The target is an HNH nuclease domain-containing protein from the Terrabacteria group.

Target sequence: MPQVRVYNLGYDPDTGIGELLHTTTVRHAFGMIRREVAIPVELTMLDERIVPTALELTRELSGAWVEGAGRRSVGFSFRAVHERDHWTCAYCGRSVSRTPACEALLATVDHIQPVSRGGMSSWTNLVSACKECNNRKADRTPVEAGMPLRFEPYDPALSYRVGGHVEDLPILVSA

Starting binder: MVSEETYRRLMRETLEDILEDVRGAESDDFVIEVFEYYSKLLKSWVRMDARREAAGLKPSRSRRRR

Backbone model:
Amino acid sequence: MPQVRVYNLGYDPDTGIGELLHTTTVRHAFGMIRREVAIPVELTMLDERIVPTALELTRELSGAWVEGAGRRSVGFSFRAVHERDHWTCAYCGRSVSRTPACEALLATVDHIQPVSRGGMSSWTNLVSACKECNNRKADRTPVEAGMPLRFEPYDPALSYRVGGHVEDLPILVSA
Amino acid sequence: MVSEETYRRLMRETLEDILEDVRGAESDDFVIEVFEYYSKLLKSWVRMDARREAAGLKPSRSRRRR
């Protein structure tokens, strides 16, 4: 699958100019579109299927967040992890919050490699997760729990890498 | 197949249709189904316009989902 570029609010579709925040997978992009966190702003035809290649957030990510994303040690916090992940559970794709409609959707921060296994509290080892998925994963890695990540955590210091690979999503293949 | 201009127009129109149809989606699967539906329509439309262009005809008009 090609990577999907995620732009801050203010993307100009006529020129393709905008503030690039990060990239994500097509699978995560569909979830962001469903939750109305972002809208697609560029599409392509890949193997006779339409996929998004760029999204624009529906709300402006704050200047403090963008500034923190540009400085590696500044702005790190568990809230910043949720803002990076657009308050989306990395395992099930549901929206999470600190005041959810049900306790299962309470926003938590999951260590991909658990602390008990030497996992660090770092940008690349932390993801947003709902309480239900975090409890289910417990002190296992995603592989051990059979819970693949829907998106790759990144360090907001903007190590942007242009490099796509095609990933066949089961749902898109069934078309 | 079709001209670059025609392809861009079709993709822009498809984007607009997708944006309208995904509003209020209740599941990720519904969004995926919308993209799949338009993938099939665009493929058919591209084939039709390619035949018209090869025959020296004007591109087909914009299509809208009802």

None of these binders has been made or tested, so every structure and binding effect is a prediction.

Do R23->K and A55->G give the target a stronger partner than the starting design? Binder R23, in a loop, grazes target E36, while A55 makes no lasting contact.

Result: Yes, a stronger predicted partner, which becomes the current lead. K23 still only grazes E36 and G55 stays clear, so the contacts leave the gain unexplained.

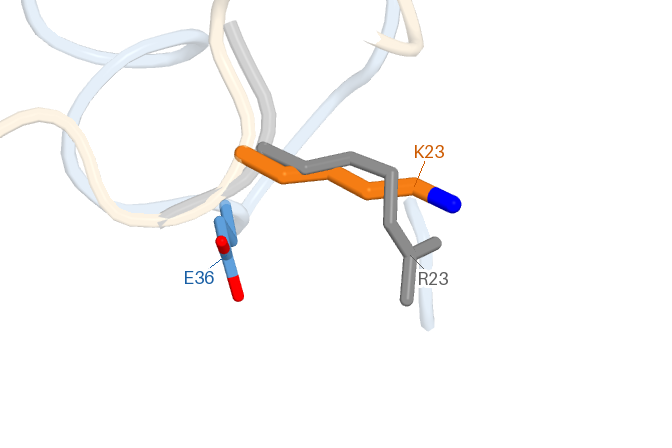
R23->K beside target E36, with the old side chain gray, the new one orange and target residues blue. Each close-up shows one of several predicted models, with close polar atoms joined by dashes; only those that persist from model to model count as bonds in the text.

If we introduce G24->A and V46->F, does binding go down? The backbone of binder G24, in the loop, hydrogen-bonds to target E36; V46 has no regular contact.

Result: Yes, predicted binding drops sharply, with no reliable binding arrangement. The loop may need glycine's backbone freedom, though the bulky F46 could also be responsible.

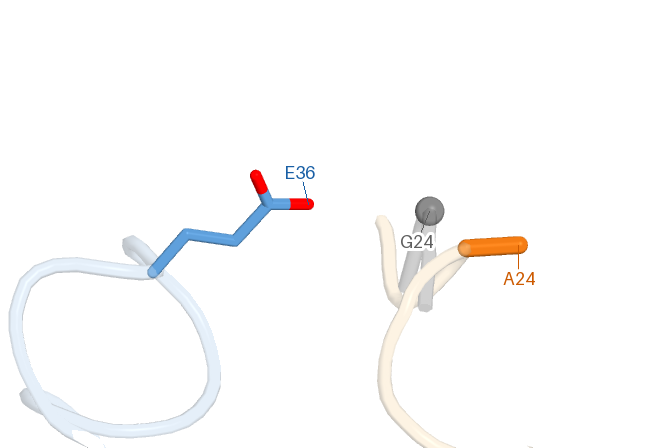
G24->A beside target E36.

Do V22->T and L42->F make the binder stick better? V22, in its first helix, rests on target I33; L42, in its second, meets target M45 and I50.

Result: Yes, predicted binding improves, and both edits enter the current lead. The partners are unchanged. Phenylalanine may cover the hydrophobic M45 and I50 more fully, but its share cannot be separated from threonine's.

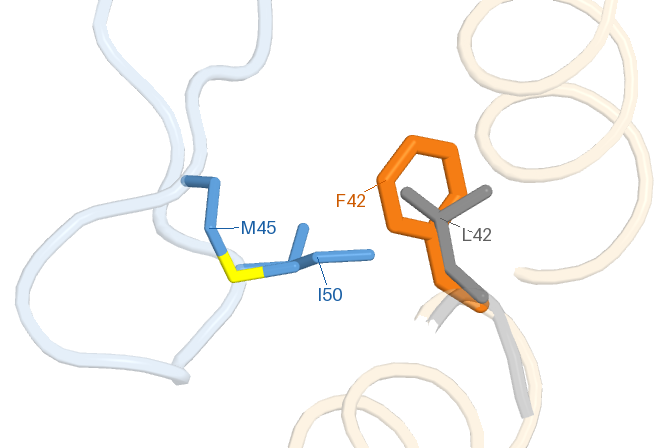
L42->F with target M45 and I50.

Would L41->D and M48->E make a stronger partner than the current lead? Neither of these second-helix residues consistently touches the target.

Result: No, a roughly equivalent one in the prediction, so neither edit is kept. Both acids stay off the interface, which probably explains why they are tolerated.

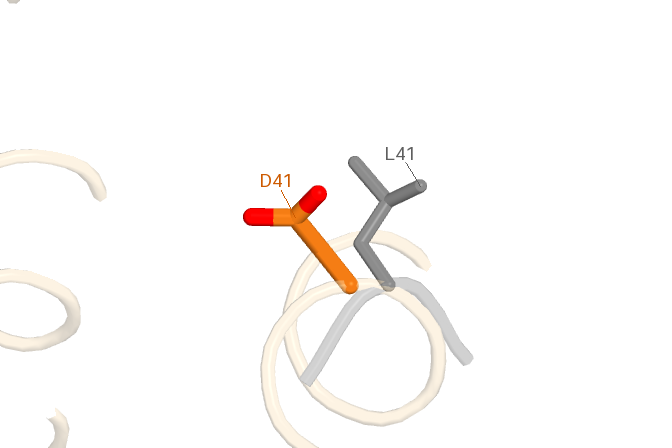
L41->D, with no target residue near enough to draw.

Does binding fall with Y38->R and K43->E? Binder Y38 brushes target I50, and K43 forms a salt bridge with target E48.

Result: Yes, predicted binding falls steeply. R38 still brushes I50, and binder M11 and S39 gain contact with it. E43 meets target M45 but puts a negative charge near E48, so attraction turning into repulsion is the likely cause.

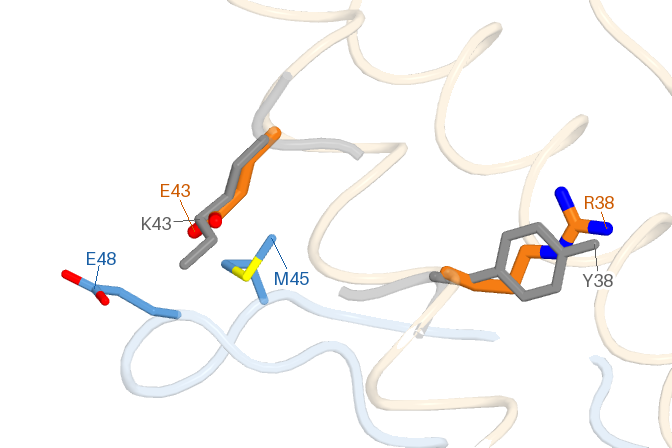
K43->E and Y38->R, with target M45 and E48.

Do L15->F, F35->Y and S39->G improve the grip? Binder L15 lies against target P40, V41 and L43, and F35 against F30, I33, I50 and P52. Binder S39 touches target R49 and hydrogen-bonds to the I50 backbone.

Result: No, predicted binding is far worse, and the binder cannot be placed reliably. Crowding at 15, a hydroxyl in hydrophobic surroundings at 35, or losing the serine side chain could each contribute.

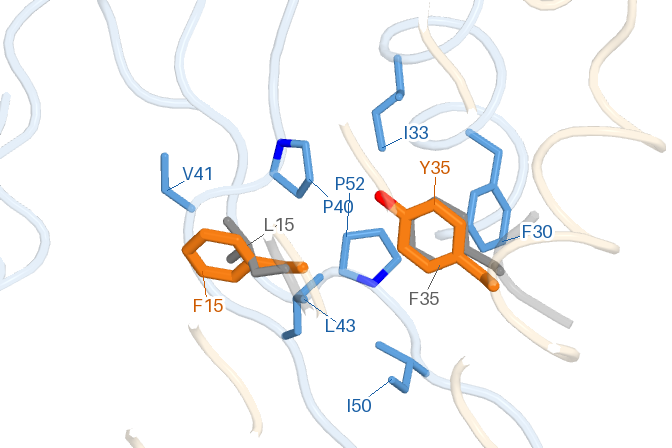
F35->Y and L15->F among target F30, I33, P40, V41, L43, I50 and P52.

Does the target get a stronger partner from L15->I and F35->H? Binder L15 covers the target strand at P40, V41 and L43, while F35 sits among F30, I33, I50 and P52.

Result: No, a much weaker predicted partner, with no dependable complex. Histidine keeps a ring but adds polarity, and isoleucine branches closer to the backbone; either may spoil the fit.

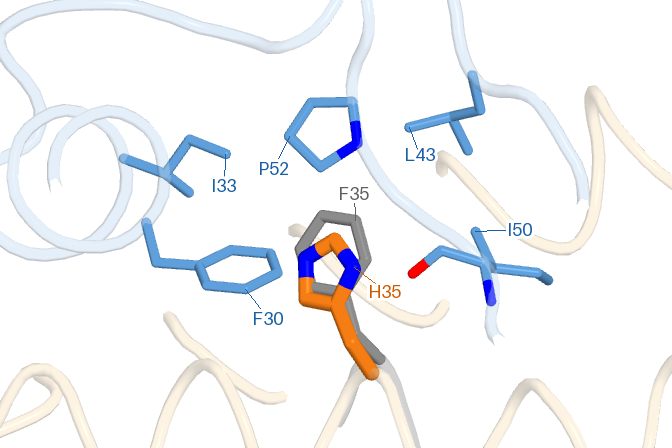
F35->H among target F30, I33, L43, I50 and P52.

Will L15->V and E36->K lower binding? Binder L15 reaches target P40, V41 and L43, and the binder's own E36 lightly touches target R49.

Result: Yes, the predicted loss is large. V15 keeps only L43, which binder T14 now also touches, and K36 lies against R49. Valine seems too short to span the patch, and lysine beside arginine may add repulsion.

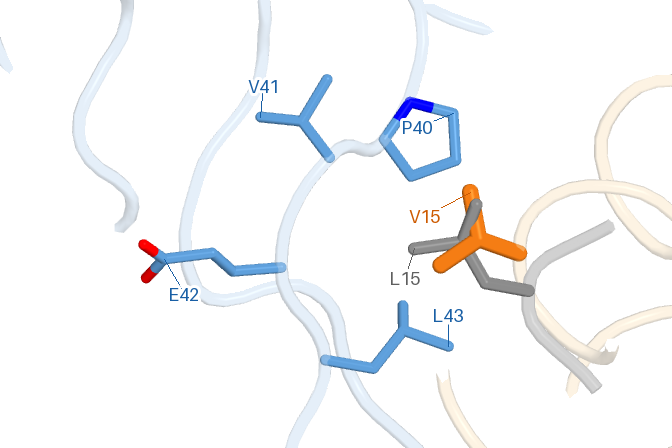
L15->V with target P40, V41, E42 and L43.

Does the binder hold on better with Y7->N and F35->Q? Its Y7 skims target M45, and F35 fills the space among target F30, I33, I50 and P52.

Result: No, predicted binding is much worse, and the placement is uncertain. A polar amide probably replaces the hydrophobic ring poorly, although N7 may contribute.

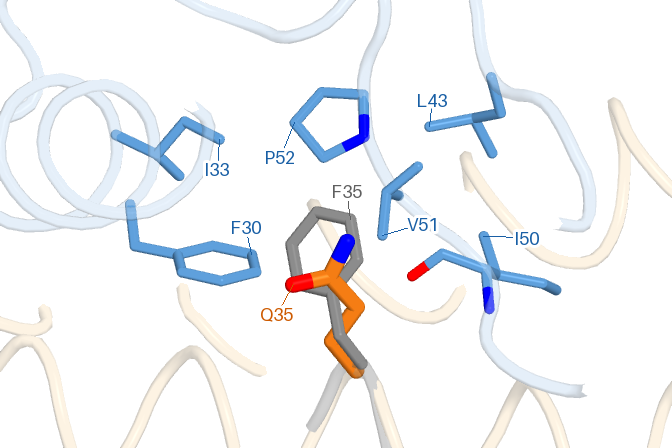
F35->Q, overlaid on the earlier pose, with target F30, I33, L43, I50, V51 and P52.

Would D28->E, I32->V and S39->P yield a stronger partner? Along the binder's second helix, D28 pairs with target R34, I32 touches F30, and S39 meets R49 and hydrogen-bonds to the I50 backbone.

Result: No, a far weaker one is predicted, without a trustworthy arrangement. Proline is the main suspect, since it disrupts helices and lacks serine's hydroxyl, but it is not tested alone.

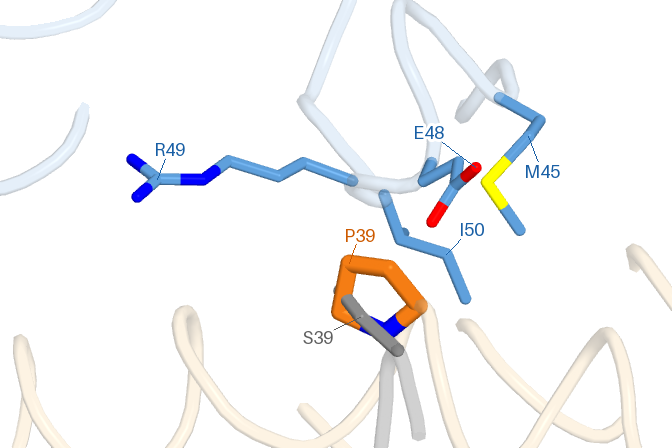
S39->P, overlaid on the earlier pose, with target M45, E48, R49 and I50.

If we make A25->V and I32->V, does binding decline? Binder A25, in the loop, just reaches target R34, while I32 leans on target F30.

Result: Yes, predicted binding declines greatly. Yet V25 now rests against R34 and V32 still meets F30, so the contacts do not explain the loss.

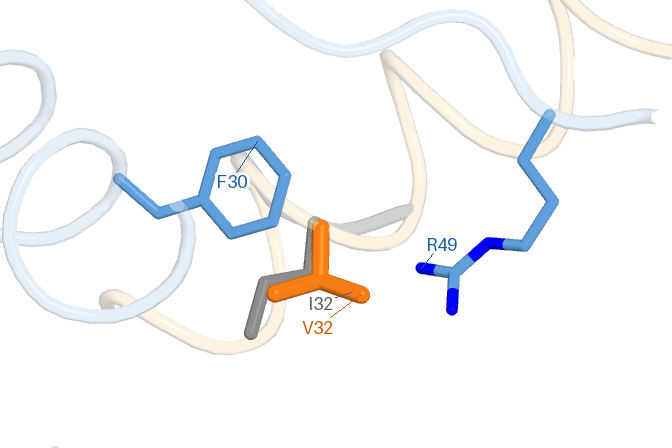
I32->V near target F30 and R49, with the old binder overlaid on the new pose.

Do L19->I, I32->E and Y38->R help the binder stick? Its L19 contacts target I39 and P40, I32 contacts F30, and Y38 brushes I50.

Result: Yes, predicted binding improves, and all three join the current lead. I19 and R38 keep the same partners, while E32 retains F30 and adds a salt bridge to target R49. Binder M11 and S39 gain target I50, and F35 gains L43. The new charge pair plausibly helps, though no edit is isolated. R38's presence here also points to K43->E as the earlier culprit.

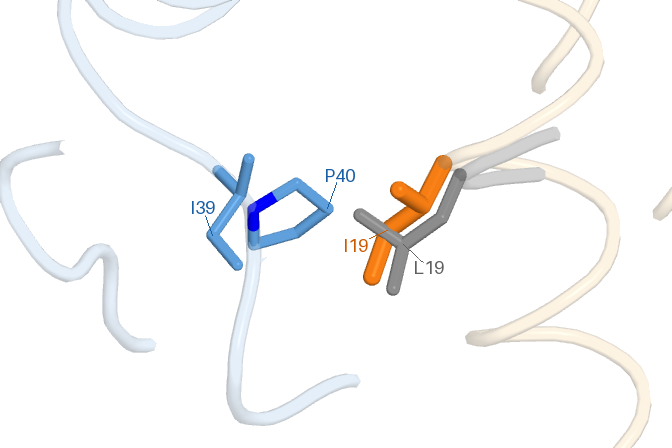
L19->I with target I39 and P40.

Do L15->K, S27->V and D28->Y make a stronger partner than the current lead? Binder L15 covers target P40, V41 and L43; S27 grazes target R34, with which D28 forms a salt bridge.

Result: No, a much weaker predicted partner, with no convincing placement. Putting a charge on the hydrophobic patch and removing the acid opposite R34 are both plausible costs.

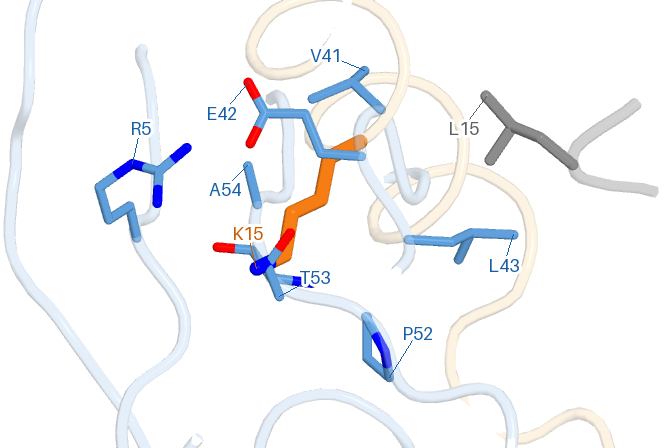
L15->K, overlaid on the earlier pose, with target R5, V41, E42, L43, P52, T53 and A54.

Does binding weaken with L15->A and K23->L? Binder L15 sits on target P40, V41 and L43, whereas K23 has only a glancing contact with target E36.

Result: Yes, predicted binding weakens drastically, and no reliable complex emerges. Alanine probably leaves the patch uncovered, though the lost charge at 23 may also matter.

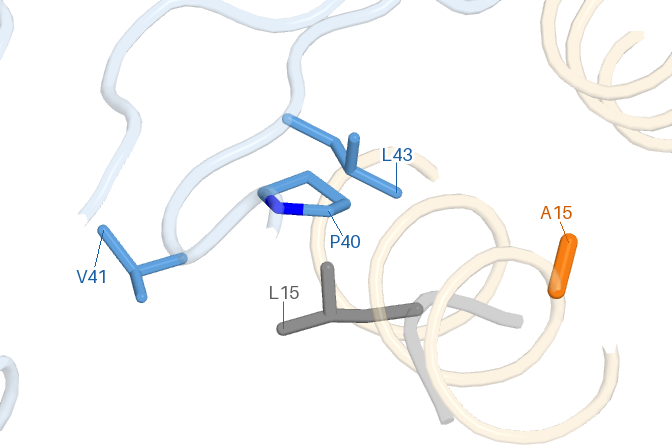
L15->A, overlaid on the earlier pose, with target P40, V41 and L43.

Do F35->I and K43->R tighten the hold? Binder F35 now touches target F30, I33, L43, I50, V51 and P52. Binder K43 meets target M45 and engages E48 through a salt bridge and a hydrogen bond to its backbone.

Result: No, predicted binding is far worse, with the binder's position unresolved. Arginine preserves the charge, so suspicion falls mainly on isoleucine, which is hydrophobic but lacks the broad ring.

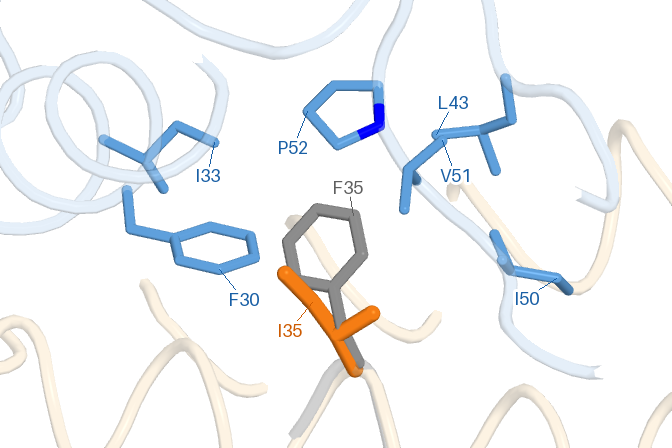
F35->I, overlaid on the earlier pose, with target F30, I33, L43, I50, V51 and P52.

Would S27->W and F35->V give the target a stronger partner? Binder S27 skims target R34, while F35 bridges the target helix at F30 and I33 and the strands at L43, I50, V51 and P52.

Result: No, the predicted partner is much weaker and cannot be positioned with confidence. Valine likely leaves a cavity, and tryptophan may crowd the loop.

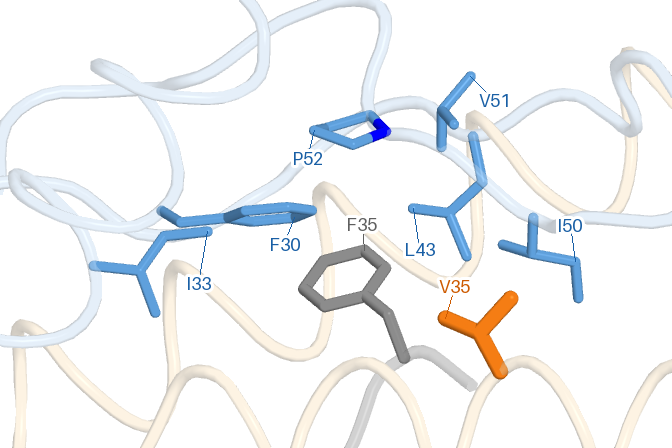
F35->V, overlaid on the earlier pose, with target F30, I33, L43, I50, V51 and P52.

Does binding go down with M11->G, V31->T and E32->F? Binder M11 contacts target L43, T44 and I50; V31 contacts F30, I33 and R34; E32 touches F30 and pairs with R49.

Result: Yes, predicted binding drops heavily, with no dependable arrangement. Losing methionine's side chain, adding polarity at 31 and removing the acid could all contribute.

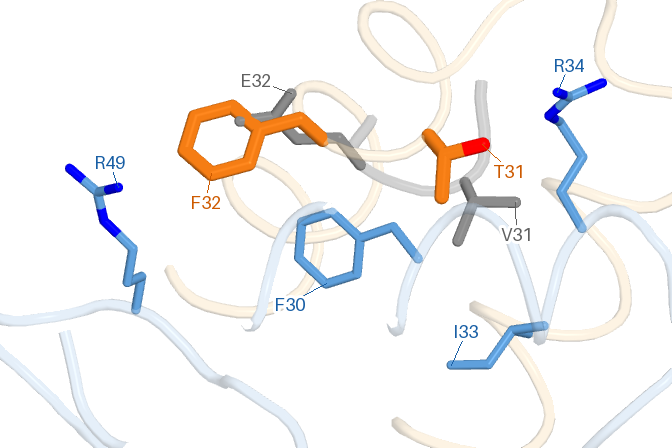
V31->T and E32->F with target F30, I33, R34 and R49.

The best design overall comes from round 12 and carries L19->I, V22->T, R23->K, I32->E, Y38->R, L42->F and A55->G. It is predicted to bind far better than the start, with a confidently modelled interface.

Final binder: MVSEETYRRLMRETLEDIIEDTKGAESDDFVEEVFEYRSKLFKSWVRMDARREAGGLKPSRSRRRR

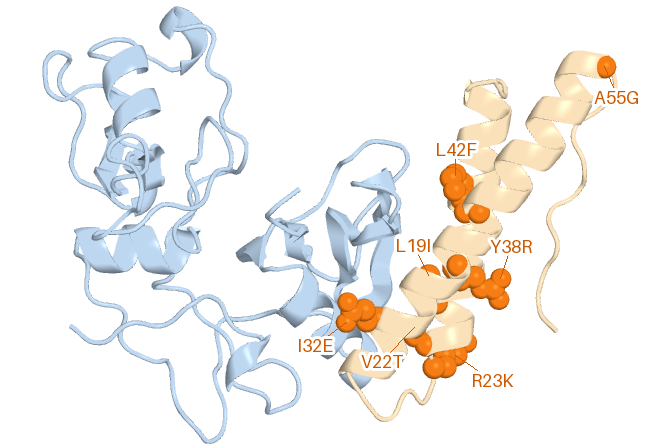
The final complex, with the target pale blue, the binder pale orange and side chains that differ from the start as orange spheres.

What does this target want? The predictions favor a closely fitted hydrophobic center: binder F35 between the target's helix and strands, and L15 over target P40, V41 and L43. Every variant replacing either fares far worse, although each also carries other edits. Binder M11, I19, T22, V31 and F42 extend this surface.

Around it, the predictions favor complementary charges: binder D28 opposite target R34, binder E32 and E36 opposite R49, and binder K43 opposite E48. They also favor retaining binder G24 and S39, which hydrogen-bond to target E36 and the I50 backbone, respectively. They argue against changing size, shape or polarity at binder positions 15 and 35, placing like charges together, or putting proline in the contacting helix.